The starting design is a 66-residue minibinder of three helices, set against a cupin domain-containing protein from Actinomycetes.

Target sequence: MFDIRQISIGSEPEGKSRVDVAEAVKPTTVAALPGIEVYQIWGTDSTPVVGPGEQDVSFAPYFPEPGGIRFLLLTMPPENAPAPEVTVDPAEAAAEAERVFPGVLAALQPDEFGRHRTDTVDVNLILDGELWLELDDGTETRLTPGYCVVQRGANHAWHNRSGRPVLMASVLIGAGRSA

Starting binder: NLLYAFYSLGKELLKARKSKDDSEDSKRRRKYEEFWVEVMRIVYKERYGDKGDELFQKFLDYLENN

Predicted structure:
Amino acid sequence: MFDIRQISIGSEPEGKSRVDVAEAVKPTTVAALPGIEVYQIWGTDSTPVVGPGEQDVSFAPYFPEPGGIRFLLLTMPPENAPAPEVTVDPAEAAAEAERVFPGVLAALQPDEFGRHRTDTVDVNLILDGELWLELDDGTETRLTPGYCVVQRGANHAWHNRSGRPVLMASVLIGAGRSA
Amino acid sequence: NLLYAFYSLGKELLKARKSKDDSEDSKRRRKYEEFWVEVMRIVYKERYGDKGDELFQKFLDYLENN
Repeated sequence: MFDIRQISIGSEPEGKSRVDVAEAVKPTTVAALPGIEVYQIWGTDSTPVVGPGEQDVSFAPYFPEPGGIRFLLLTMPPENAPAPEVTVDPAEAAAEAERVFPGVLAALQPDEFGRHRTDTVDVNLILDGELWLELDDGTETRLTPGYCVVQRGANHAWHNRSGRPVLMASVLIGAGRSA
Repeated sequence: NLLYAFYSLGKELLKARKSKDDSEDSKRRRKYEEFWVEVMRIVYKERYGDKGDELFQKFLDYLENN
């Protein structure tokens, strides 16, 4: 678990800056995703509009529609972490996952060529720990803190082979897909 | 994003089905894999209705063969 904090800045009607949010961010977890913590920071359902007034913030659905944004941090356990004890009925875990992250688990459906992708541009930054990024041809790149990854709706996989949790920031930008 | 990590996690969980190791860790991994498969089957059924079982089986087949 990491100490994650948000400060969010807006504008008064006269144009002066204002703090809209200043708080510690509590992680979101579900029994279906043990060892994974999601820190949902900010998001919109469509092109953000700046100006005076309250911020419209949306975290759901997890994958935004075109023009929408999700800004989050997440932790991933190492691949060989001890398996968690199963303490929740599968139906209860499924209902929880669909309530908290609707559509997320089923989004792993491969396409007709066995590829896994989403209609998003993902901007990722490794903040702590290590990850390996795998592409369709089996090539892997070791990512360390400071690595910035821009993924434009392409198939990929993450592997945490570091033996400890990794912390990654993610911005998901809802996108269209050309043929 | 987070869910692409689940792709590799699913591959590791399916390997646990083949283990005959009697260690407590291996037994726990096999039990967790069974739980994960059932959760995912339920989610696919709810999301895709009549096609859910077919789509989930295609997903499992892909993980086992890749």

The binder's first helix lies against the target's strands and nearby hydrophobic side chains, including Leu33, Val104 and Leu108. Its second helix follows the target's proline-rich loop around Pro84 and continues over Pro90, Ala94 and Ala106, while the third touches the region around Pro110. Nothing here is measured in a lab: the structures are predicted, and each effect is judged from a model's assessment of the interface. Mutated residues always belong to the binder, and their contact partners to the target.

Round 1 puts arginine in place of Tyr48, which rests on target Ala106 and hydrogen-bonds to its backbone. In this variant, predicted recognition of the target is intact. Arginine bonds to target Gln109 instead, so one polar contact apparently replaces another. The starting design remains the reference, the best so far and the base for further mutations.

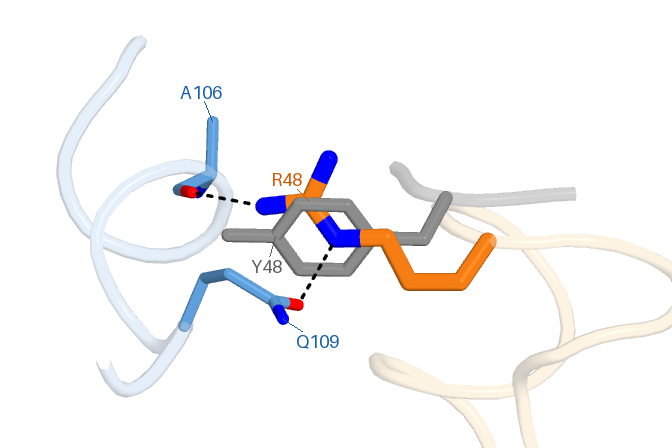
Arginine in place of Tyr48 near target Ala106 and Gln109, with the old side chain gray, the new one orange and target residues blue. Here and below, any dashes link polar atoms that lie close in one sampled model; the description keeps to bonds found in a majority of the models.

Round 2 combines proline in place of Arg29, glutamate in place of Lys31, arginine in place of Glu38 and glutamine in place of Ile42. Arg29 bonds to the target's Ala81 backbone, Lys31 grazes Val86, Glu38 touches Pro90, and Ile42 covers Pro90, Ala91 and Ala94. With these mutations, the modelled binder may well bind far less avidly. The backbone bond disappears and Gln42 misses Pro90. Proline could also strain the helix, but the effects cannot be separated.

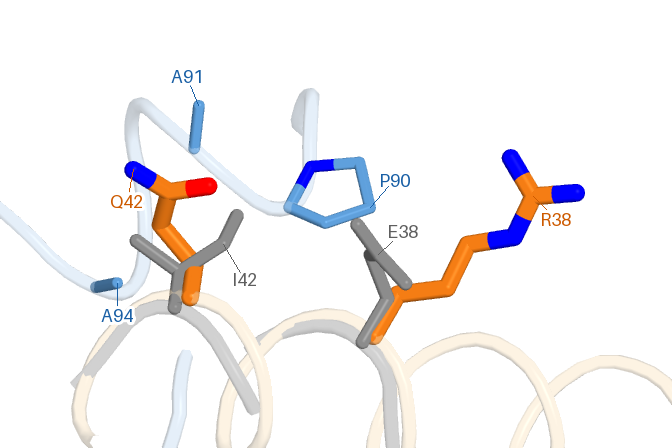
Glutamine in place of Ile42 and arginine in place of Glu38, by target Pro90, Ala91 and Ala94.

Round 3 tries serine in place of Asn1, proline in place of Ala5, isoleucine in place of Arg29 and leucine in place of Tyr32. Their target partners include Asp122, Met76, Ala81 and Pro34, respectively. Given this set, the model would expect diminished binding. Ser1 keeps a bond to Asp122 and Pro5 adds Trp158, but Ile29 loses the backbone bond and Leu32 leaves Pro34. A looser hold on the target's loops is one possible cause.

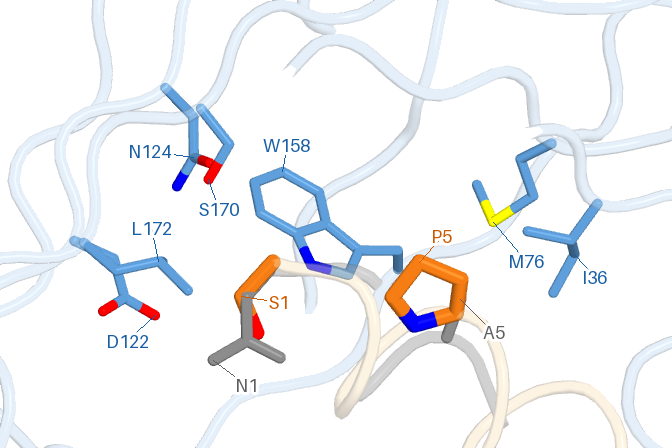
Serine in place of Asn1 and proline in place of Ala5, with target Met76, Asp122 and Trp158.

Round 4 puts aspartate in place of Ser19, a loop residue with no lasting target contact. Predicted recognition is unchanged. Aspartate also stays clear of the target, which probably explains the tolerance.

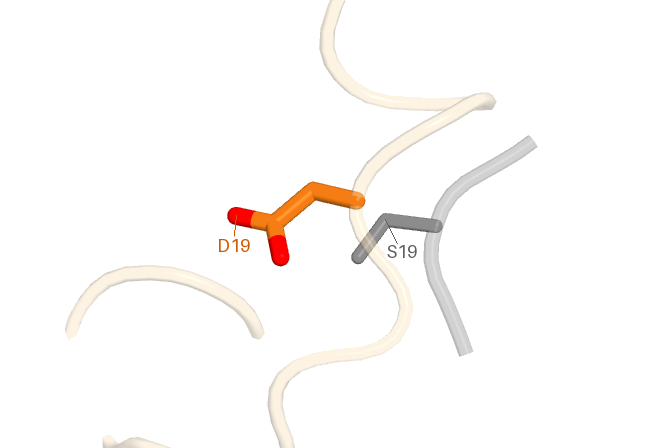
Aspartate in place of Ser19, with no target residue near enough to draw.

Round 5 tests serine in place of Asn1 alone. The asparagine touches target Phe63 and Leu172 and bonds to Asp122. With serine, the modelled binder may well bind just as before. New hydrogen bonds to target Asn124 and Ser170 seem to compensate, suggesting that this mutation alone did not cause the drop in round 3.

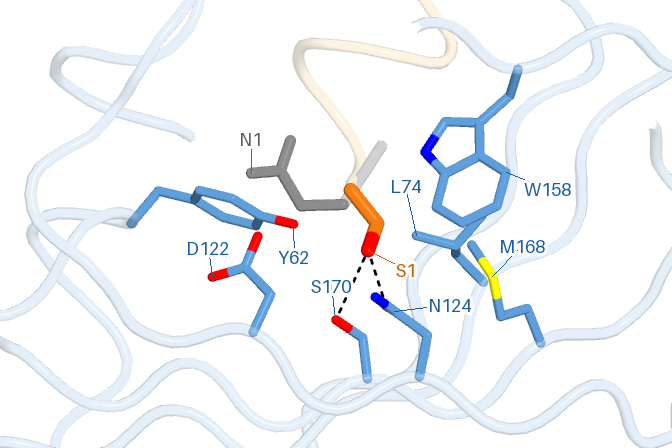
Serine in place of Asn1, near target Asp122, Asn124 and Ser170.

Round 6 puts methionine in place of Asn1, again replacing the partner of target Asp122. The model would expect unaltered binding. Methionine lies against target Leu74, Asn124, Trp158 and Met168, so this mixed site appears to accept either hydrogen bonding or nonpolar contact.

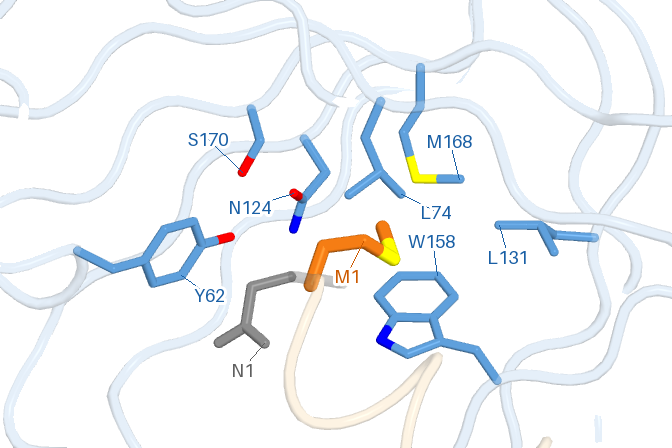
Methionine in place of Asn1, among target Leu74, Asn124, Trp158 and Met168.

Round 7 puts phenylalanine in place of Tyr44, which leans on target Ala106. In this variant, predicted recognition is better, and it becomes the reference. The ring now meets target Leu108, and shedding the hydroxyl plausibly suits that nonpolar surface. Contacts along the first helix also rearrange, but the same rearrangement brings no gain in round 1.

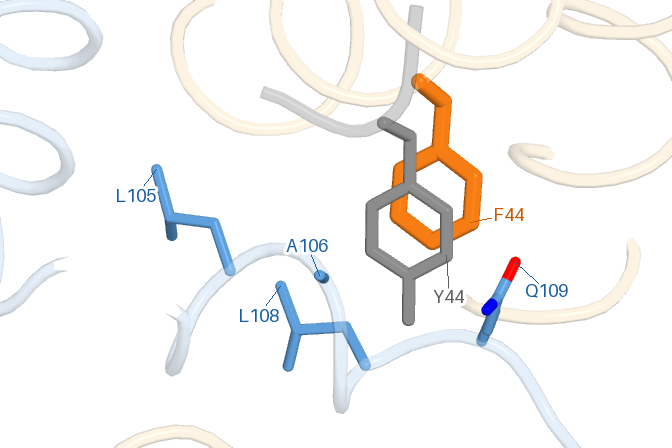
Phenylalanine in place of Tyr44, beside target Leu105, Ala106, Leu108 and Gln109.

Round 8 brings tryptophan in place of Leu2, methionine in place of Tyr32, leucine in place of Met40 and aspartate in place of Ile42. Leu2 sits in a hydrophobic target pocket that includes Phe101, Tyr32 now bonds to the Ala31 backbone, Met40 brushes Leu108, and Ile42 covers Pro90 and Ala91. The modelled binder may well bind much less avidly. Trp2 reaches Ile36 and Leu74 but loses Phe101, Met32 lacks the bond, and Asp42 hardly reaches the target. Crowding in the pocket and a charge beside nonpolar residues are both plausible causes.

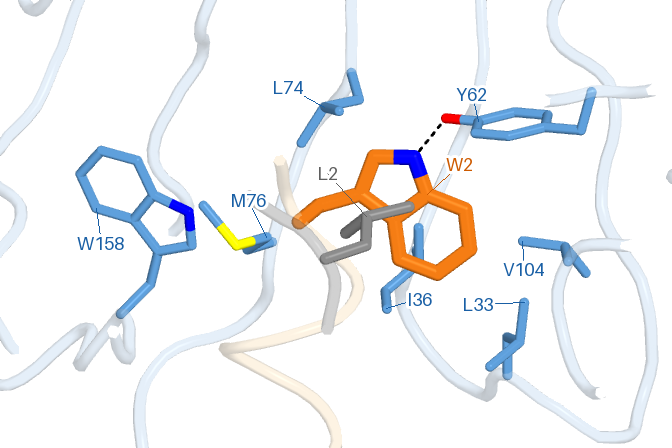
Tryptophan in place of Leu2, with the old binder laid onto the new pose, among target Leu33, Ile36, Tyr62, Leu74 and Val104.

Round 9 puts alanine in place of Val43, which in this reference touches target Leu105. Given alanine, the model would expect binding to hold steady. The smaller side chain still reaches Leu105, so valine's extra bulk seems dispensable.

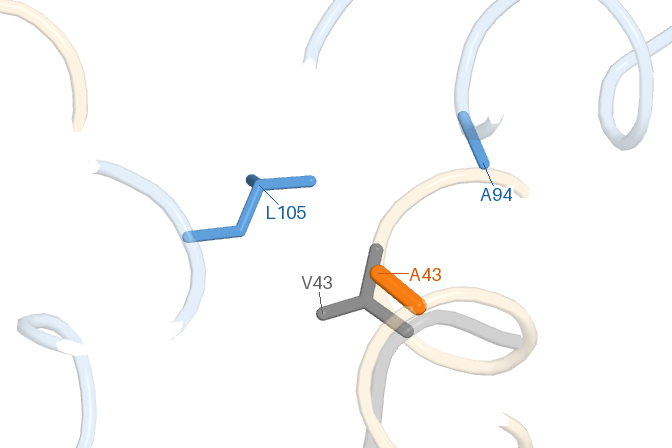
Alanine in place of Val43, by target Ala94 and Leu105.

Round 10 tries leucine in place of Tyr4, which lies against target His156 and bonds to the His116 backbone. In the leucine variant, predicted recognition is poorer. Leucine touches His156 and Trp158 but cannot make that hydrogen bond, and the binder's Asn1 and Leu3 lose target Thr118. The tyrosine's hydroxyl, its ring or both probably matter.

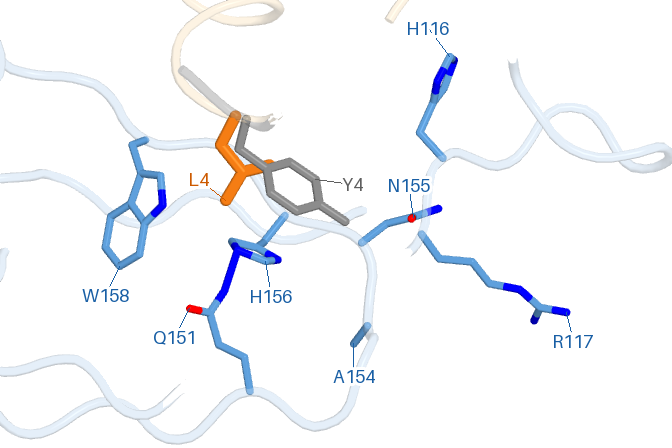
Leucine in place of Tyr4, near target His116, His156 and Trp158.

Round 11 combines valine in place of Asp25, methionine in place of Trp36, threonine in place of Tyr48 and tryptophan in place of Phe59. Asp25 skims target Pro82 and Ala83, Trp36 bonds to the Ala32 backbone, Tyr48 now bonds to Gln109, and Phe59 meets Leu108. With these, the modelled binder may well bind far less avidly. Thr48 keeps the Gln109 bond, but Met36 touches Ala32 without bonding and Trp59 moves to Pro110. Either of those changes could contribute, though neither is tested alone.

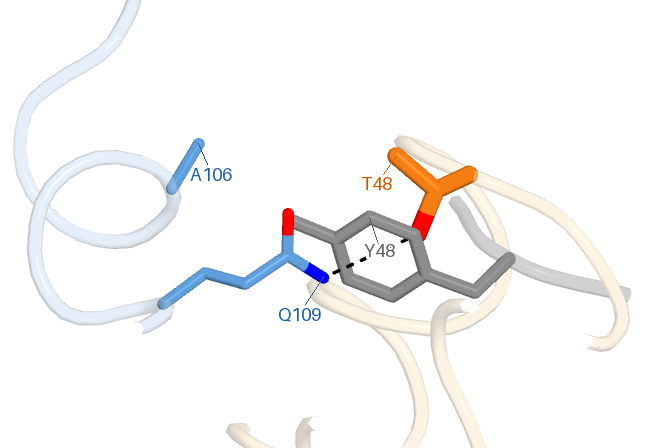
Threonine in place of Tyr48, beside target Ala106 and Gln109.

Round 12 puts leucine in place of Val39, which nestles against target Pro90, Ala93 and Ala94. Given leucine, the model would expect greatly diminished binding. Leu39 keeps Ala94 but trades the others for Ala32, and the binder's pose shifts. The helices probably sit too close here to accommodate even one more carbon.

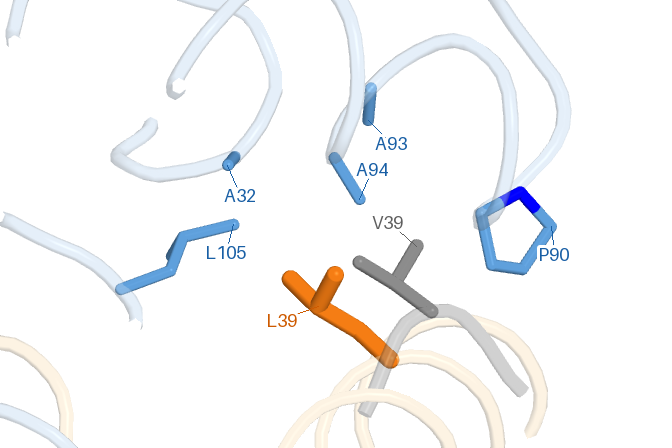
Leucine in place of Val39, with target Ala32, Pro90, Ala93 and Ala94.

Round 13 brings serine in place of Asn1, isoleucine in place of Phe6, glutamine in place of Ser8 and phenylalanine in place of Tyr32. Asn1 bonds to target Thr118 and Asp122, Phe6 covers a leucine-rich patch, and Ser8 and Tyr32 bond to the Trp158 and Ala31 backbones, respectively. Predicted recognition is better, and this variant, which retains Phe44, becomes the reference. Ile6 holds target Leu33, Leu105 and Leu108, Phe32 keeps Pro34, Pro84 and Val86, and Ser1 and Gln8 make only glancing contact. The binder's Leu3 and Tyr4 gain target Phe113. Better nonpolar packing may outweigh the lost hydrogen bonds, including Tyr4's to His116, but no single mutation can take the credit.

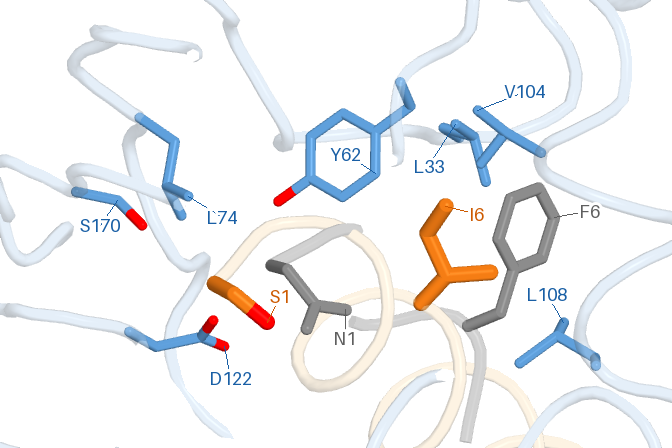
Serine in place of Asn1 and isoleucine in place of Phe6, with target Leu33, Val104, Leu108 and Asp122.

Round 14 puts lysine in place of Leu2, which sits among target Val38, Tyr62, Phe101 and Val104. With lysine, the modelled binder may well bind much less avidly. Contact with Phe101 and Val104 is lost, and holding a charge in this greasy pocket is likely costly.

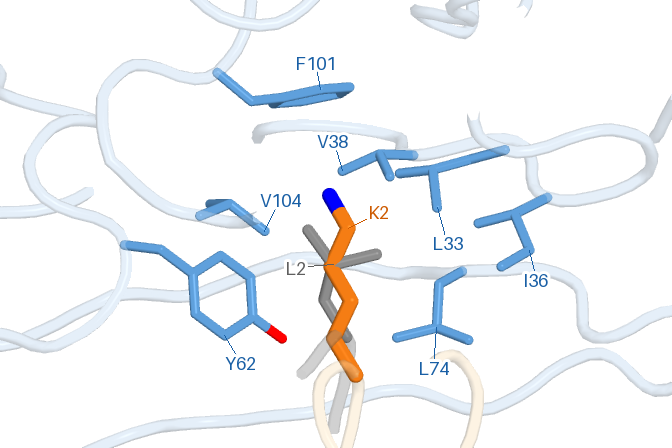
Lysine in place of Leu2, among target Val38, Tyr62, Phe101 and Val104.

Round 15 tries leucine in place of Ile6, the partner of target Leu33, Leu105 and Leu108. The model would expect diminished binding. Leucine misses Leu105, which both isoleucine and phenylalanine reach, and the binder's Leu2 loses its backbone bond to target Tyr62. Shape seems to matter here as well as hydrophobicity.

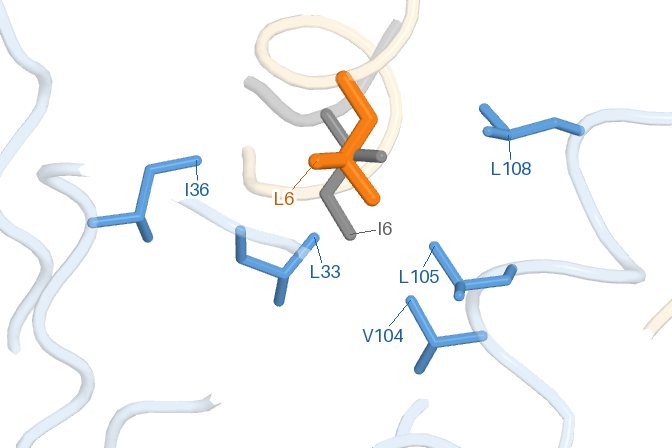
Leucine in place of Ile6, by target Leu33, Leu105 and Leu108.

Round 16 puts lysine in place of Arg47, which rests on target Ala106. In the lysine variant, predicted recognition is intact. The contact persists, presumably because either long side chain can supply it.

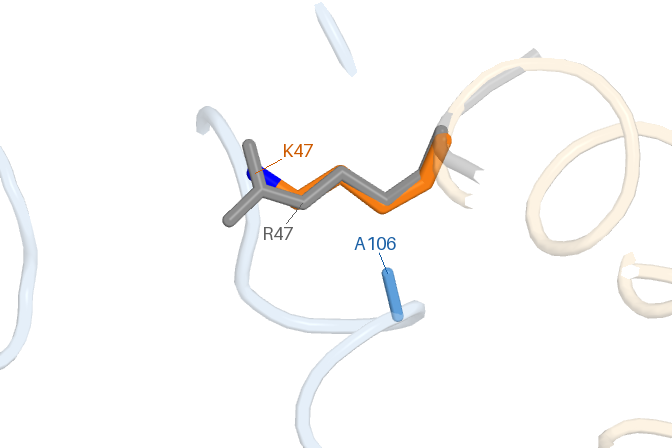
Lysine in place of Arg47, beside target Ala106.

Round 17 puts aspartate in place of Glu38, a neighbor of target Pro90. With aspartate, the modelled binder may well bind just as before. The shorter acid still touches Pro90, so the extra length appears unnecessary.

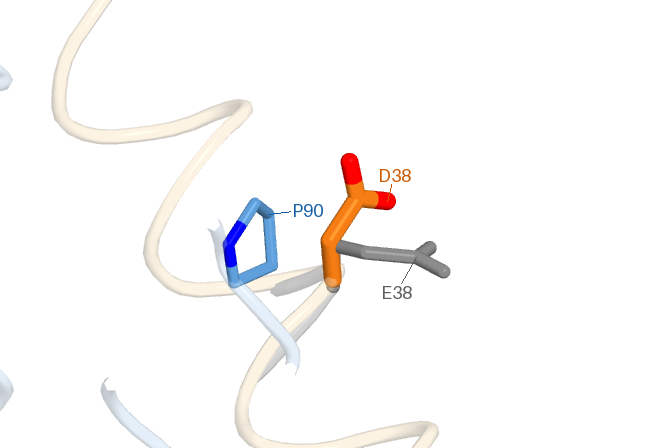
Aspartate in place of Glu38, beside target Pro90.

Round 18 combines glutamine in place of Tyr4, leucine in place of Phe32, glutamate in place of Phe35 and isoleucine in place of Tyr48. Tyr4 meets target Phe113, His156 and Trp158, Phe32 spans Pro34, Pro84 and Val86, Phe35 covers Val86, Val88, Pro90 and Ala93, and Tyr48 bonds to the Ala106 backbone. Given these mutations, the model would expect sharply diminished binding. Gln4 loses Phe113, Leu32 keeps only Pro84, and Ile48 drops the bond. Glu35 bonds to the Val88 backbone but leaves Val86 and Ala93. The combined loss of aromatic surface is a likely cause.

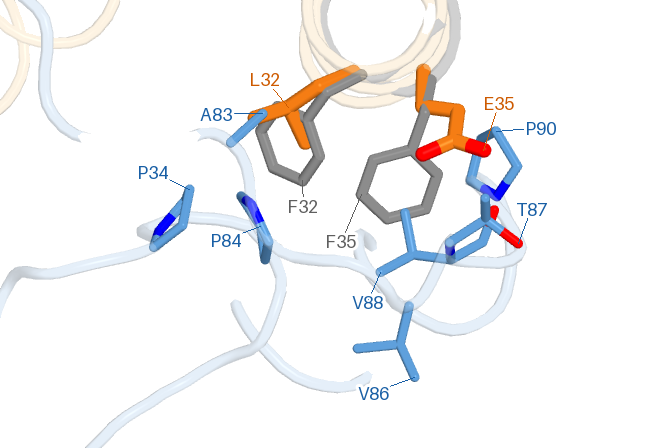
Glutamate in place of Phe35 and leucine in place of Phe32, with target Pro34, Pro84, Val86, Val88 and Pro90.

The best design overall is the one from round 13, carrying Ser1, Ile6, Gln8, Phe32 and Phe44. Its predicted binding is far better than the starting design's, and the model is confident of its interface.

Final binder: SLLYAIYQLGKELLKARKSKDDSEDSKRRRKFEEFWVEVMRIVFKERYGDKGDELFQKFLDYLENN

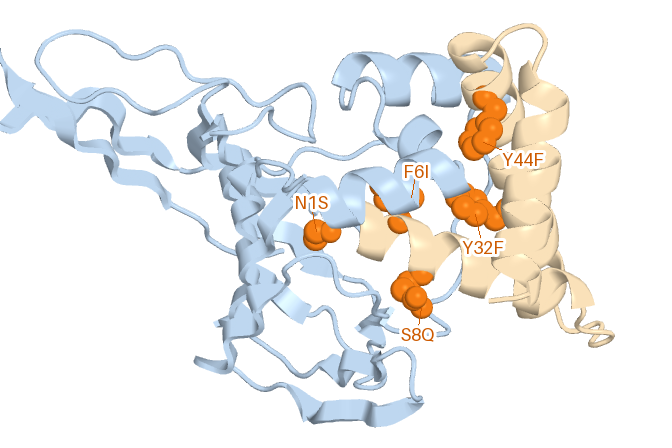
The whole final complex, with the target pale blue, the binder pale orange and side chains that differ from the start as orange spheres.

The predictions favor a largely nonpolar, closely fitted face on the binder's first two helices. On the first, that means leucine at position 2 for the pocket around target Phe101, tyrosine at 4 beside target Phe113 and His156, and a hydrophobic residue at 6 that reaches target Leu105, as isoleucine does. On the second, they favor compact valine at 39 and phenylalanine over tyrosine at 44. Aromatic rings at 32 and 35, a nonpolar residue at 42, and the bonds from Arg29 and Trp36 to the target's backbone also look worth keeping, though that evidence comes from combined mutations.

Binder positions 1, 19, 38, 43, 47 and 48 tolerate the single mutations tried. The predictions argue against a charge at 2, extra bulk at 39, leucine at 4 or 6, and stripping several aromatic rings from the interface at once.